Mutating a minibinder against the zinc uptake regulator

The target is a Fur family transcriptional regulator, the zinc uptake regulator from Hyphomicrobiales.

Target sequence: MTAQHTADVHHDHDHCEGHGVSLHEHPVKLTPGRKIILDLLCSAAKPLGAYDMIDRVADATGKRPAPISVYRALDFLLENGLVHRLSSRNTFVACGHRHAATDPLVFLICDVCGKVSEETSAELGSCLEAVAKGAHFTRKSQVIEVSGVCASCAKA

Starting binder sequence: GIEELAREVIKWFEFIEENYGDNPPGPFRLADALKDFRRILKENDEEGIREYYKFMRYYYRKFKARQ

The two are predicted to dock like this:
Amino acid sequence: MTAQHTADVHHDHDHCEGHGVSLHEHPVKLTPGRKIILDLLCSAAKPLGAYDMIDRVADATGKRPAPISVYRALDFLLENGLVHRLSSRNTFVACGHRHAATDPLVFLICDVCGKVSEETSAELGSCLEAVAKGAHFTRKSQVIEVSGVCASCAKA
Amino acid sequence: GIEELAREVIKWFEFIEENYGDNPPGPFRLADALKDFRRILKENDEEGIREYYKFMRYYYRKFKARQ
């Protein structure tokens, strides 16, 4: 299994171009409501909360959506792997790549600017497997959220 | 009737808050969803009540099954 590098975290508005490739692996039909939510998350400079999305949908369409409509769209996108929830922040980010369920998904979250990069590593996967085996634990999946400071913010 | 549906939705909000707090796994903060539901009740929006009934029943069942 070859790990794919994520898109560049700086000024990269096309980090969601991989959607199409990911969607071909797991074909998903996007209603207009689902598509607008995904597009907002893909174009956002940082992860968005559900409340932020309500406001942004209102701006984009001229009509404020019922919150439950946004919740349903997010639920669909989460279930289909197109969006990920950052539990530590209660925000959502478009998933840049589709990976095997056992590959560790690592989100590097900048505490200063809020930008997130999605990474994976076969070496980290091997380390997690070794830890699990030492504890006689069967590993299924994992999501790792790491707080820190990105290169841009570290320059200050 | 609609009053019974609304009472069930409130009970499901209470269950989820008690067991998962404000940030259950899923697409919403509980407080935000409840605030919207209270607005729906105040407006006597029957369709909104039915929508929340279906949606919260789905989440109640998911969270109940994890226990």

All structures and effects on binding described here are computational predictions, not measurements.

1. What does K35W/E51D do to the starting binder, the first reference? Predicted affinity is lower, so the reference stays. In binder helix 2, K35 has no steady target contact, and W35 only grazes target Y51. In helix 3, E51 brushes target I68 and R72, whereas the shorter D51 packs against R72 and forms a salt bridge with it. That pairing looks favorable, so the contacts do not explain the decline.

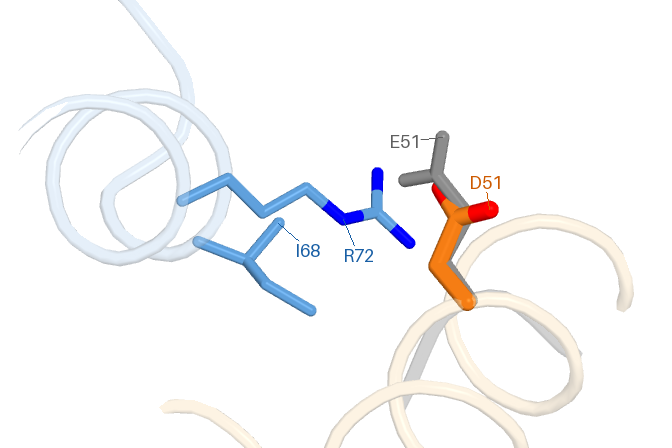
E51D is shown with the old side chain in gray, the new one in orange and target I68 and R72 in blue. Dashes in these pictures mark polar contacts in a single prediction; the description keeps to bonds found in a majority of the models.

2. How does F28V/A33W compare with the reference? Predicted affinity is about the same, and neither mutation is kept. Binder loop residue F28 and helix 2 residue A33 both lie against target Y71, as do their replacements, and W33 also reaches target I68. Binder N23 moves its hydrogen bond from target N90 to R85, while binder Y59 loses its bond to target D75. The large ring added at 33 may make up for the one removed at 28.

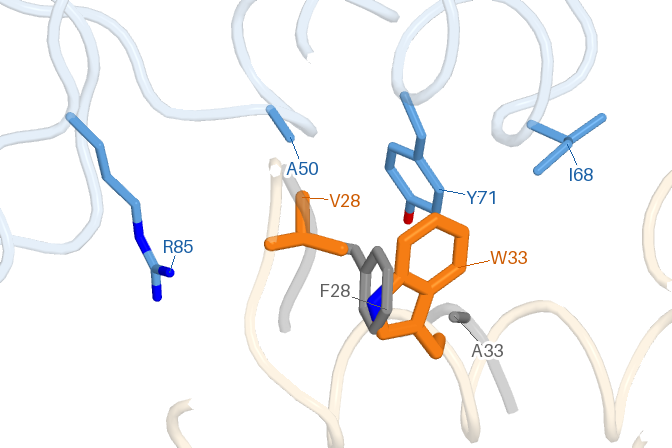
F28V/A33W is shown with target A50, I68, Y71 and R85.

3. What follows from G26H/Y52L? Predicted affinity is far lower, and the pair is dropped. In the reference, loop residue G26 makes a backbone hydrogen bond to target R85, and Y52 in helix 3 rests on target I68. The variant cannot be placed on the target with confidence. Histidine may disturb a turn that suits glycine, or leucine may cover I68 less well.

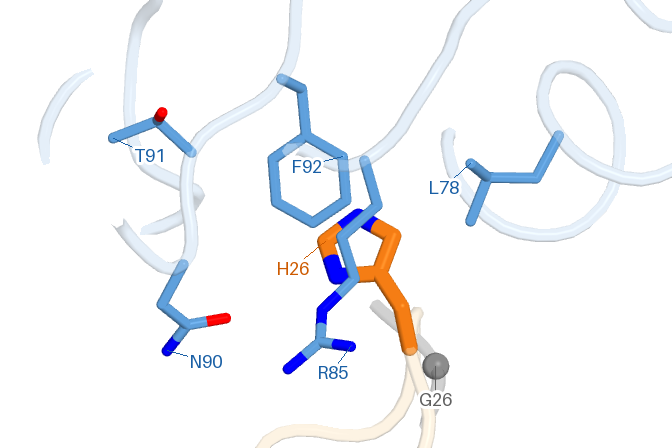
G26H is laid onto the earlier design's pose, near target L78, R85, N90, T91 and F92.

4. How does the binder fare with F28L/Y52R? It has far lower predicted affinity, leaving the reference in place. The mutations remove the aromatic rings that meet target Y71 and I68, respectively, and no reliable pose emerges. A charged arginine is plausibly a poor partner for nonpolar I68, but its effect cannot be separated from that of F28L.

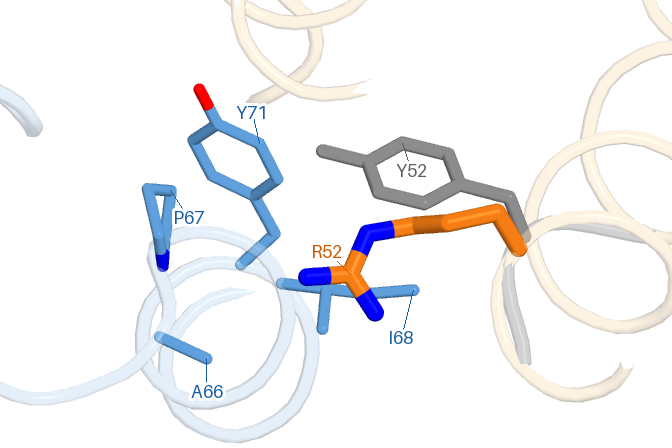
Y52R is laid onto the earlier design's pose, near target A66, P67, I68 and Y71.

5. What happens with P24N/F28L, both in the binder loop? Predicted affinity falls far below that of the reference, which stands. P24 originally skims target R85 and F28 packs against target Y71, but the new contacts are uncertain. Losing proline may loosen the loop. F28L has now appeared in two large losses, though never alone.

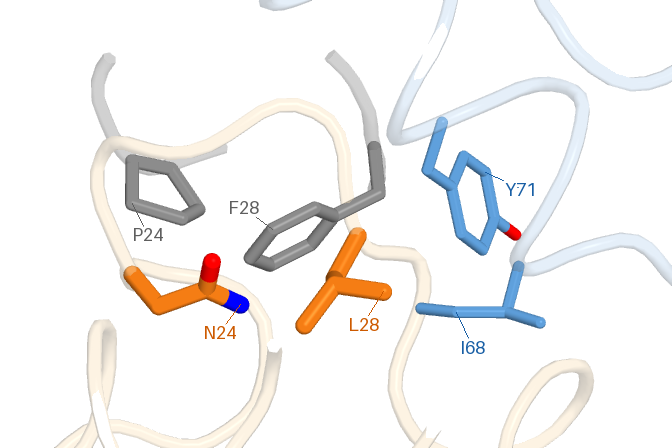
P24N/F28L is shown with target I68 and Y71.

6. What is the effect of W12Y/L30V? Predicted affinity is higher, and this variant becomes the reference. Neither binder position 12 in helix 1 nor position 30 in helix 2 touches the target steadily, before or after, so direct contacts do not explain the gain. The smaller side chains may adjust how the binder's own helices fit together.

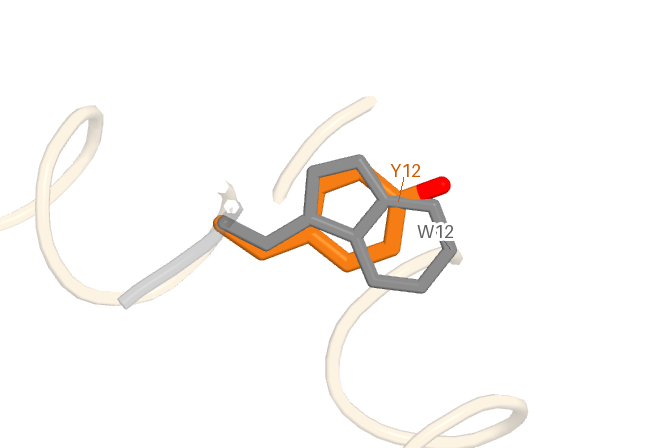
W12Y is shown with no target residue close enough to be drawn.

7. Where does Y12L/F55S leave the design? Its predicted affinity is far lower, and both mutations are discarded. Binder position 12 still has no steady target contact. In helix 3, F55 spans target I68, Y71 and R72, whereas S55 touches I68 and hydrogen-bonds to R72 but leaves Y71. The hydrogen bonds from binder N23 and Y58 to target N90 and E79 also disappear. A small polar group probably cannot replace the ring's broad packing, although Y12L may contribute.

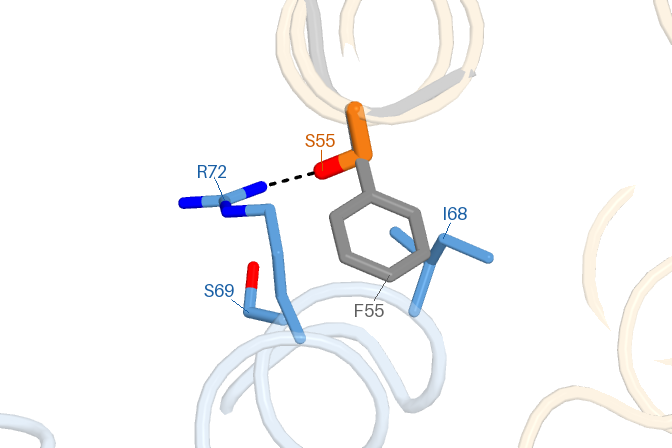
F55S is shown with target I68, S69 and R72, with the old binder laid onto the new pose.

8. What comes of D32R/Y59L? The result is much lower predicted affinity, and the reference is retained. Binder D32 in helix 2 sits against target Y51, while Y59 in helix 3 packs against and hydrogen-bonds to target D75. The variant's placement is uncertain, but a leucine side chain cannot make that bond, and arginine reverses the charge at 32 while adding bulk. Either could matter.

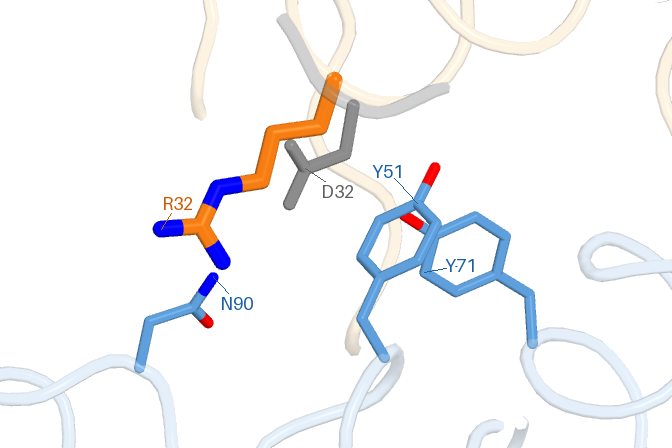
D32R is shown with target Y51, Y71 and N90.

9. How does F28Y/K62W affect the binder? Predicted affinity is far lower, so neither mutation carries forward. In the reference, F28 meets target Y71, and K62 in helix 3 lightly touches target E79. The variant has no dependable pose. The added hydroxyl at 28 may be hard to accommodate, and tryptophan removes a positive charge near an acidic part of the target.

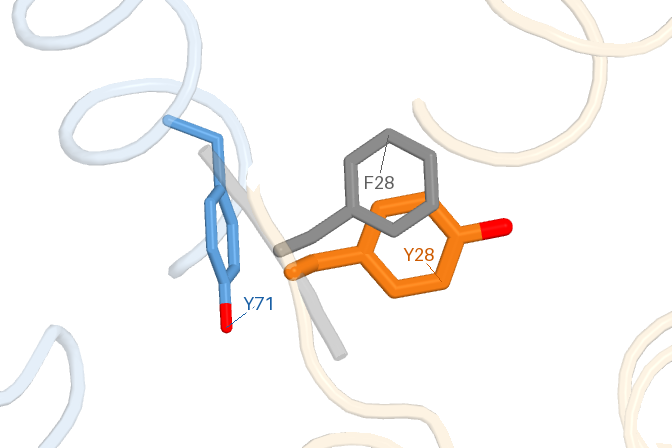
F28Y is shown with target Y71.

10. What does V9T/Y59Q bring? Predicted affinity rises, and both mutations join W12Y/L30V in the new reference. Binder position 9 in helix 1 has no steady target contact with either side chain. Q59 keeps the hydrogen bond to target D75 without tyrosine's packing there. Nearby, binder K62 gains a salt bridge to D75, and binder Y58 gains packing against target E79. The slimmer glutamine may let its neighbors settle onto these acids, though V9T could share the credit.

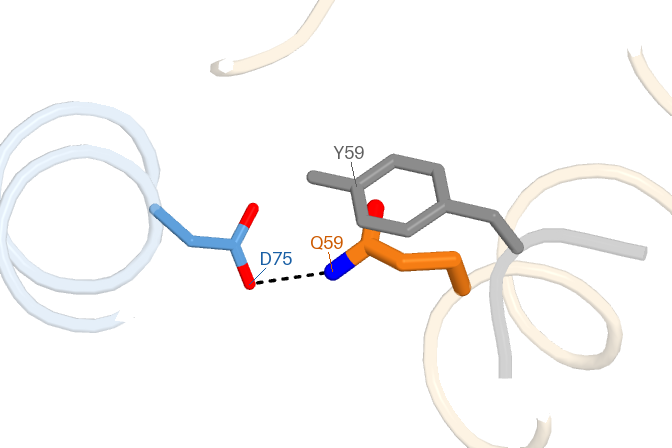
Y59Q is shown with target D75.

11. How does A33F/F55L turn out? Predicted affinity is far lower, and the reference holds. Binder A33 and F55 both touch target Y71, with F55 also covering target I68 and R72. The variant yields no trustworthy arrangement of the two proteins. Enlarging one side chain and trimming the other may spoil the fit around Y71.

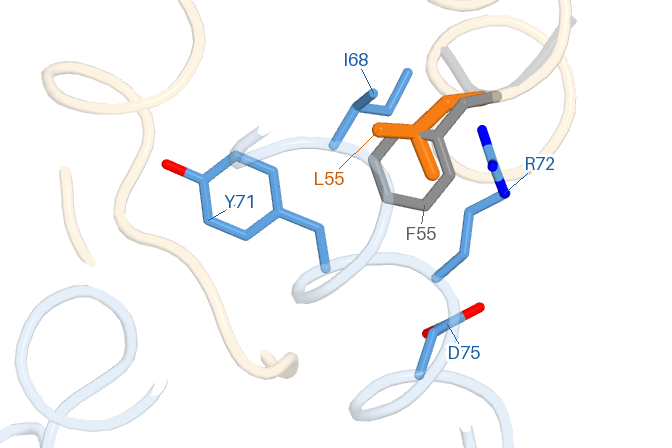
F55L is laid onto the earlier design's pose, near target I68, Y71, R72 and D75.

12. What results from Y58N/K62Y in helix 3? A large drop in predicted affinity rules out the pair. Binder Y58 hydrogen-bonds to target E79, binder K62 forms salt bridges with target D75 and E79, and both pack against E79. The new contacts cannot be assigned reliably. Asparagine may be too short to reach, and tyrosine lacks the charge that complements the two acids.

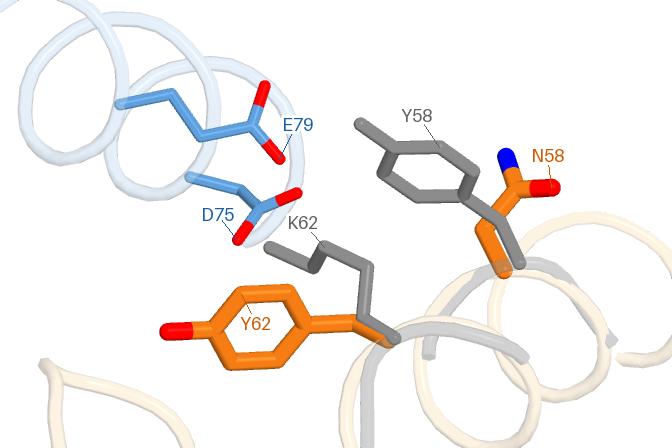
Y58N/K62Y is laid onto the earlier design's pose, near target D75 and E79.

13. How does the design respond to A33D/Q59L? Predicted affinity is much lower, and the variant is set aside. In the reference, A33 lies against target Y71 and Q59 hydrogen-bonds to target D75. No convincing pose is found, but a carboxylate beside the aromatic ring could be costly. As in step 8, leucine at 59 offers D75 no side-chain hydrogen bond.

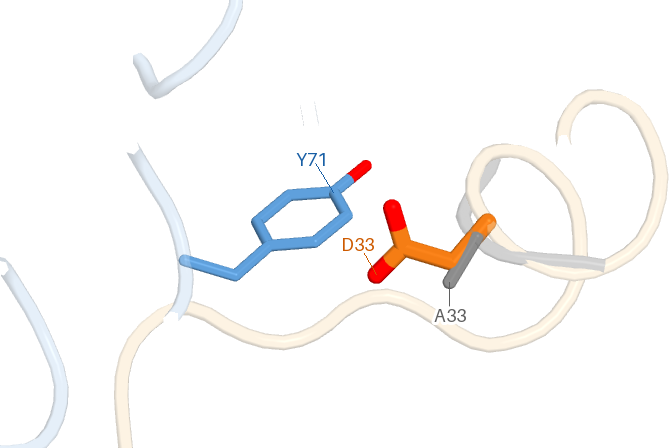
A33D is laid onto the earlier design's pose, near target Y71.

14. What happens with D32A/Q59K? Predicted affinity is essentially unchanged, so the reference stays. Binder A32 gives up the packing of D32 against target Y51 and only grazes target Y71. K59 replaces glutamine's hydrogen bond to target D75 with packing and a salt bridge, while binder K62 loses its own bridge to D75. One lysine seems to take over from the other, which may explain the lack of a net gain.

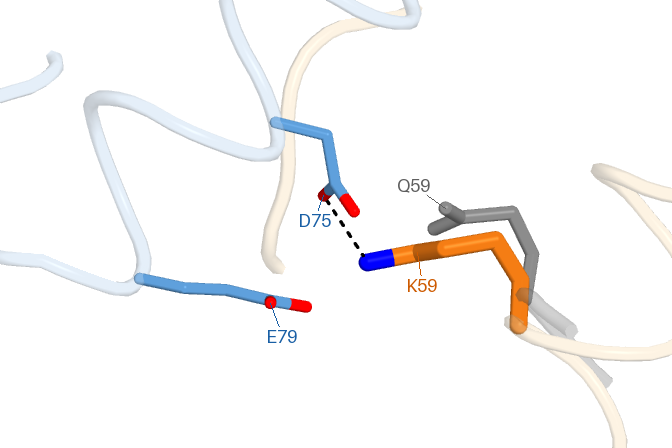
Q59K is shown with target D75 and E79.

15. What is the effect of Y52R/F55L? Predicted affinity is lower, and the mutations are not adopted. Binder R52 rests on target P67, where Y52 meets target I68. L55 keeps target I68 and Y71 and adds P67, but loses R72. The binder shifts, parting its A33 from target Y71 and its D36 from target P67. This suggests that one or both aromatic rings help seat helix 3.

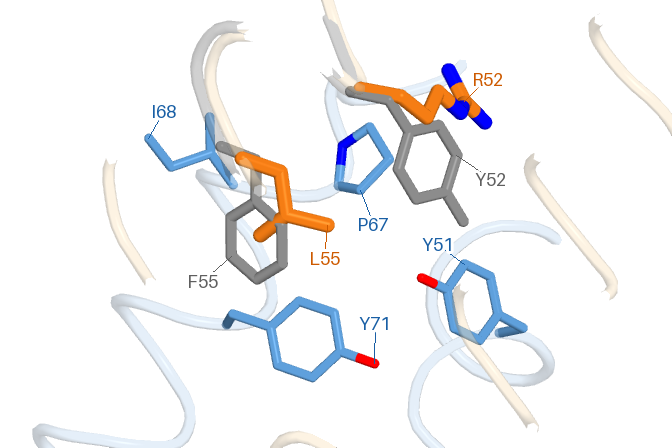
Y52R/F55L is shown with target Y51, P67, I68 and Y71, with the old binder laid onto the new pose.

16. How does G26D/Y58K compare with the reference? It is far lower in predicted affinity and is not kept. Binder K58 exchanges tyrosine's hydrogen bond and packing at target E79 for salt bridges to target D75 and E79. Binder G26 only brushes target L78, R85 and F92, whereas D26 makes a backbone hydrogen bond to R85 but brings a negative charge close to D75. Binder P27 also loses target Y71, and binder E51 loses the salt bridge it makes with target R72 in this reference. Repulsion and lost contacts may outweigh the new bridges.

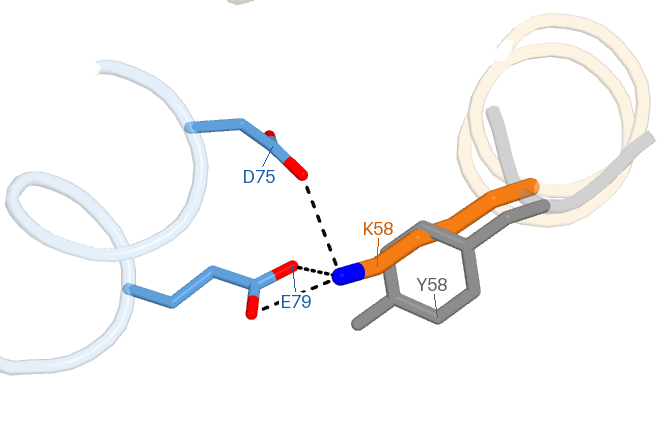
Y58K is shown with target D75 and E79.

17. What does F28G/D36N do? Predicted affinity drops steeply, and the reference remains. In helix 2, N36 packs against target P67 just as D36 does. G28, however, loses the ring's contact with target Y71 and only skims target R85 and N90, while binder R29 comes close to the like-charged R85. The missing side chain at 28 seems the likelier cause, though it is not tested alone.

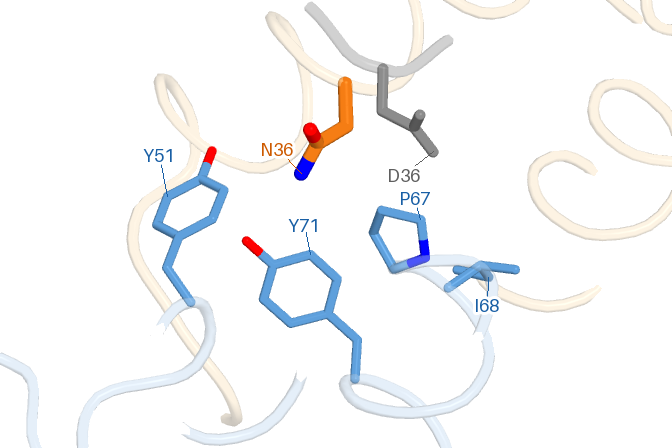
D36N is shown with target Y51, P67, I68 and Y71.

18. What follows from A33V/E51I? Predicted affinity is far lower, so the pair is discarded. Binder V33 meets target Y71 as alanine does, while I51 trades glutamate's salt bridge with target R72 for packing against target I68. Binder N23 loses its hydrogen bond to target N90, and binder Y58 its packing against target E79. The lost charge pair or the branched side chain at 33 may be responsible.

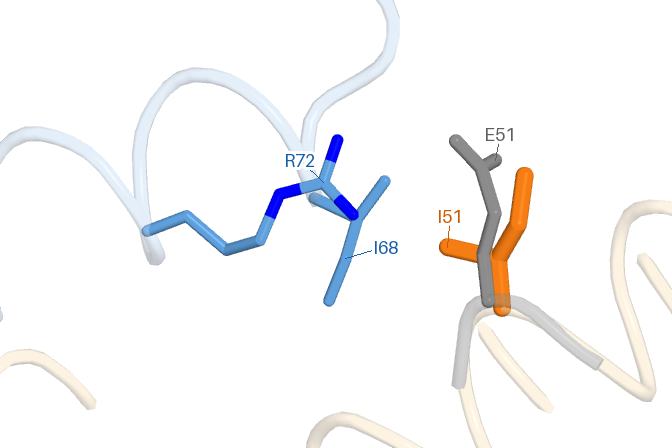
E51I is shown with target I68 and R72.

The best design is the reference from step 10, carrying V9T/W12Y/L30V/Y59Q. Its interface is confidently modelled, and its predicted affinity is far higher than that of the starting binder.

Final binder sequence: GIEELARETIKYFEFIEENYGDNPPGPFRVADALKDFRRILKENDEEGIREYYKFMRYQYRKFKARQ

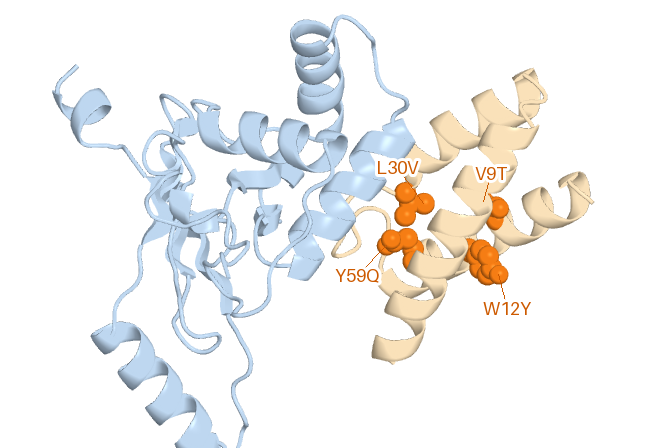
The final complex has the target in pale blue and the binder in pale orange, with the side chains of V9T/W12Y/L30V/Y59Q as orange spheres.

The predictions favor a binder that surrounds target I68 and Y71 with nonpolar and aromatic side chains: P27 and F28 in the loop, a small A33 in helix 2, and Y52 and F55 in helix 3. Among the variants that alter these residues, only F28V/A33W holds level, suggesting that bulk can sometimes be redistributed. Binder N23, R29, D32 and D36 extend the interface to target R85, N90, Y51 and P67.

Beside this patch, the predictions favor complementary polar groups on the binder: glutamate at 51 for target R72, tyrosine at 58 for target E79, a hydrogen-bond donor such as glutamine at 59 for target D75, and lysine at 62 for both acids. Modest changes away from the interface also deserve attention, since both gains include them.

Because every step pairs two mutations, these preferences are inferences. The predictions argue against removing the rings at binder positions 52, 55 and 58, replacing G26, stripping the side chain from 28, or placing an acid at 33 or leucine at 59. A new salt bridge does not ensure higher predicted affinity, especially when existing contacts are lost along with it.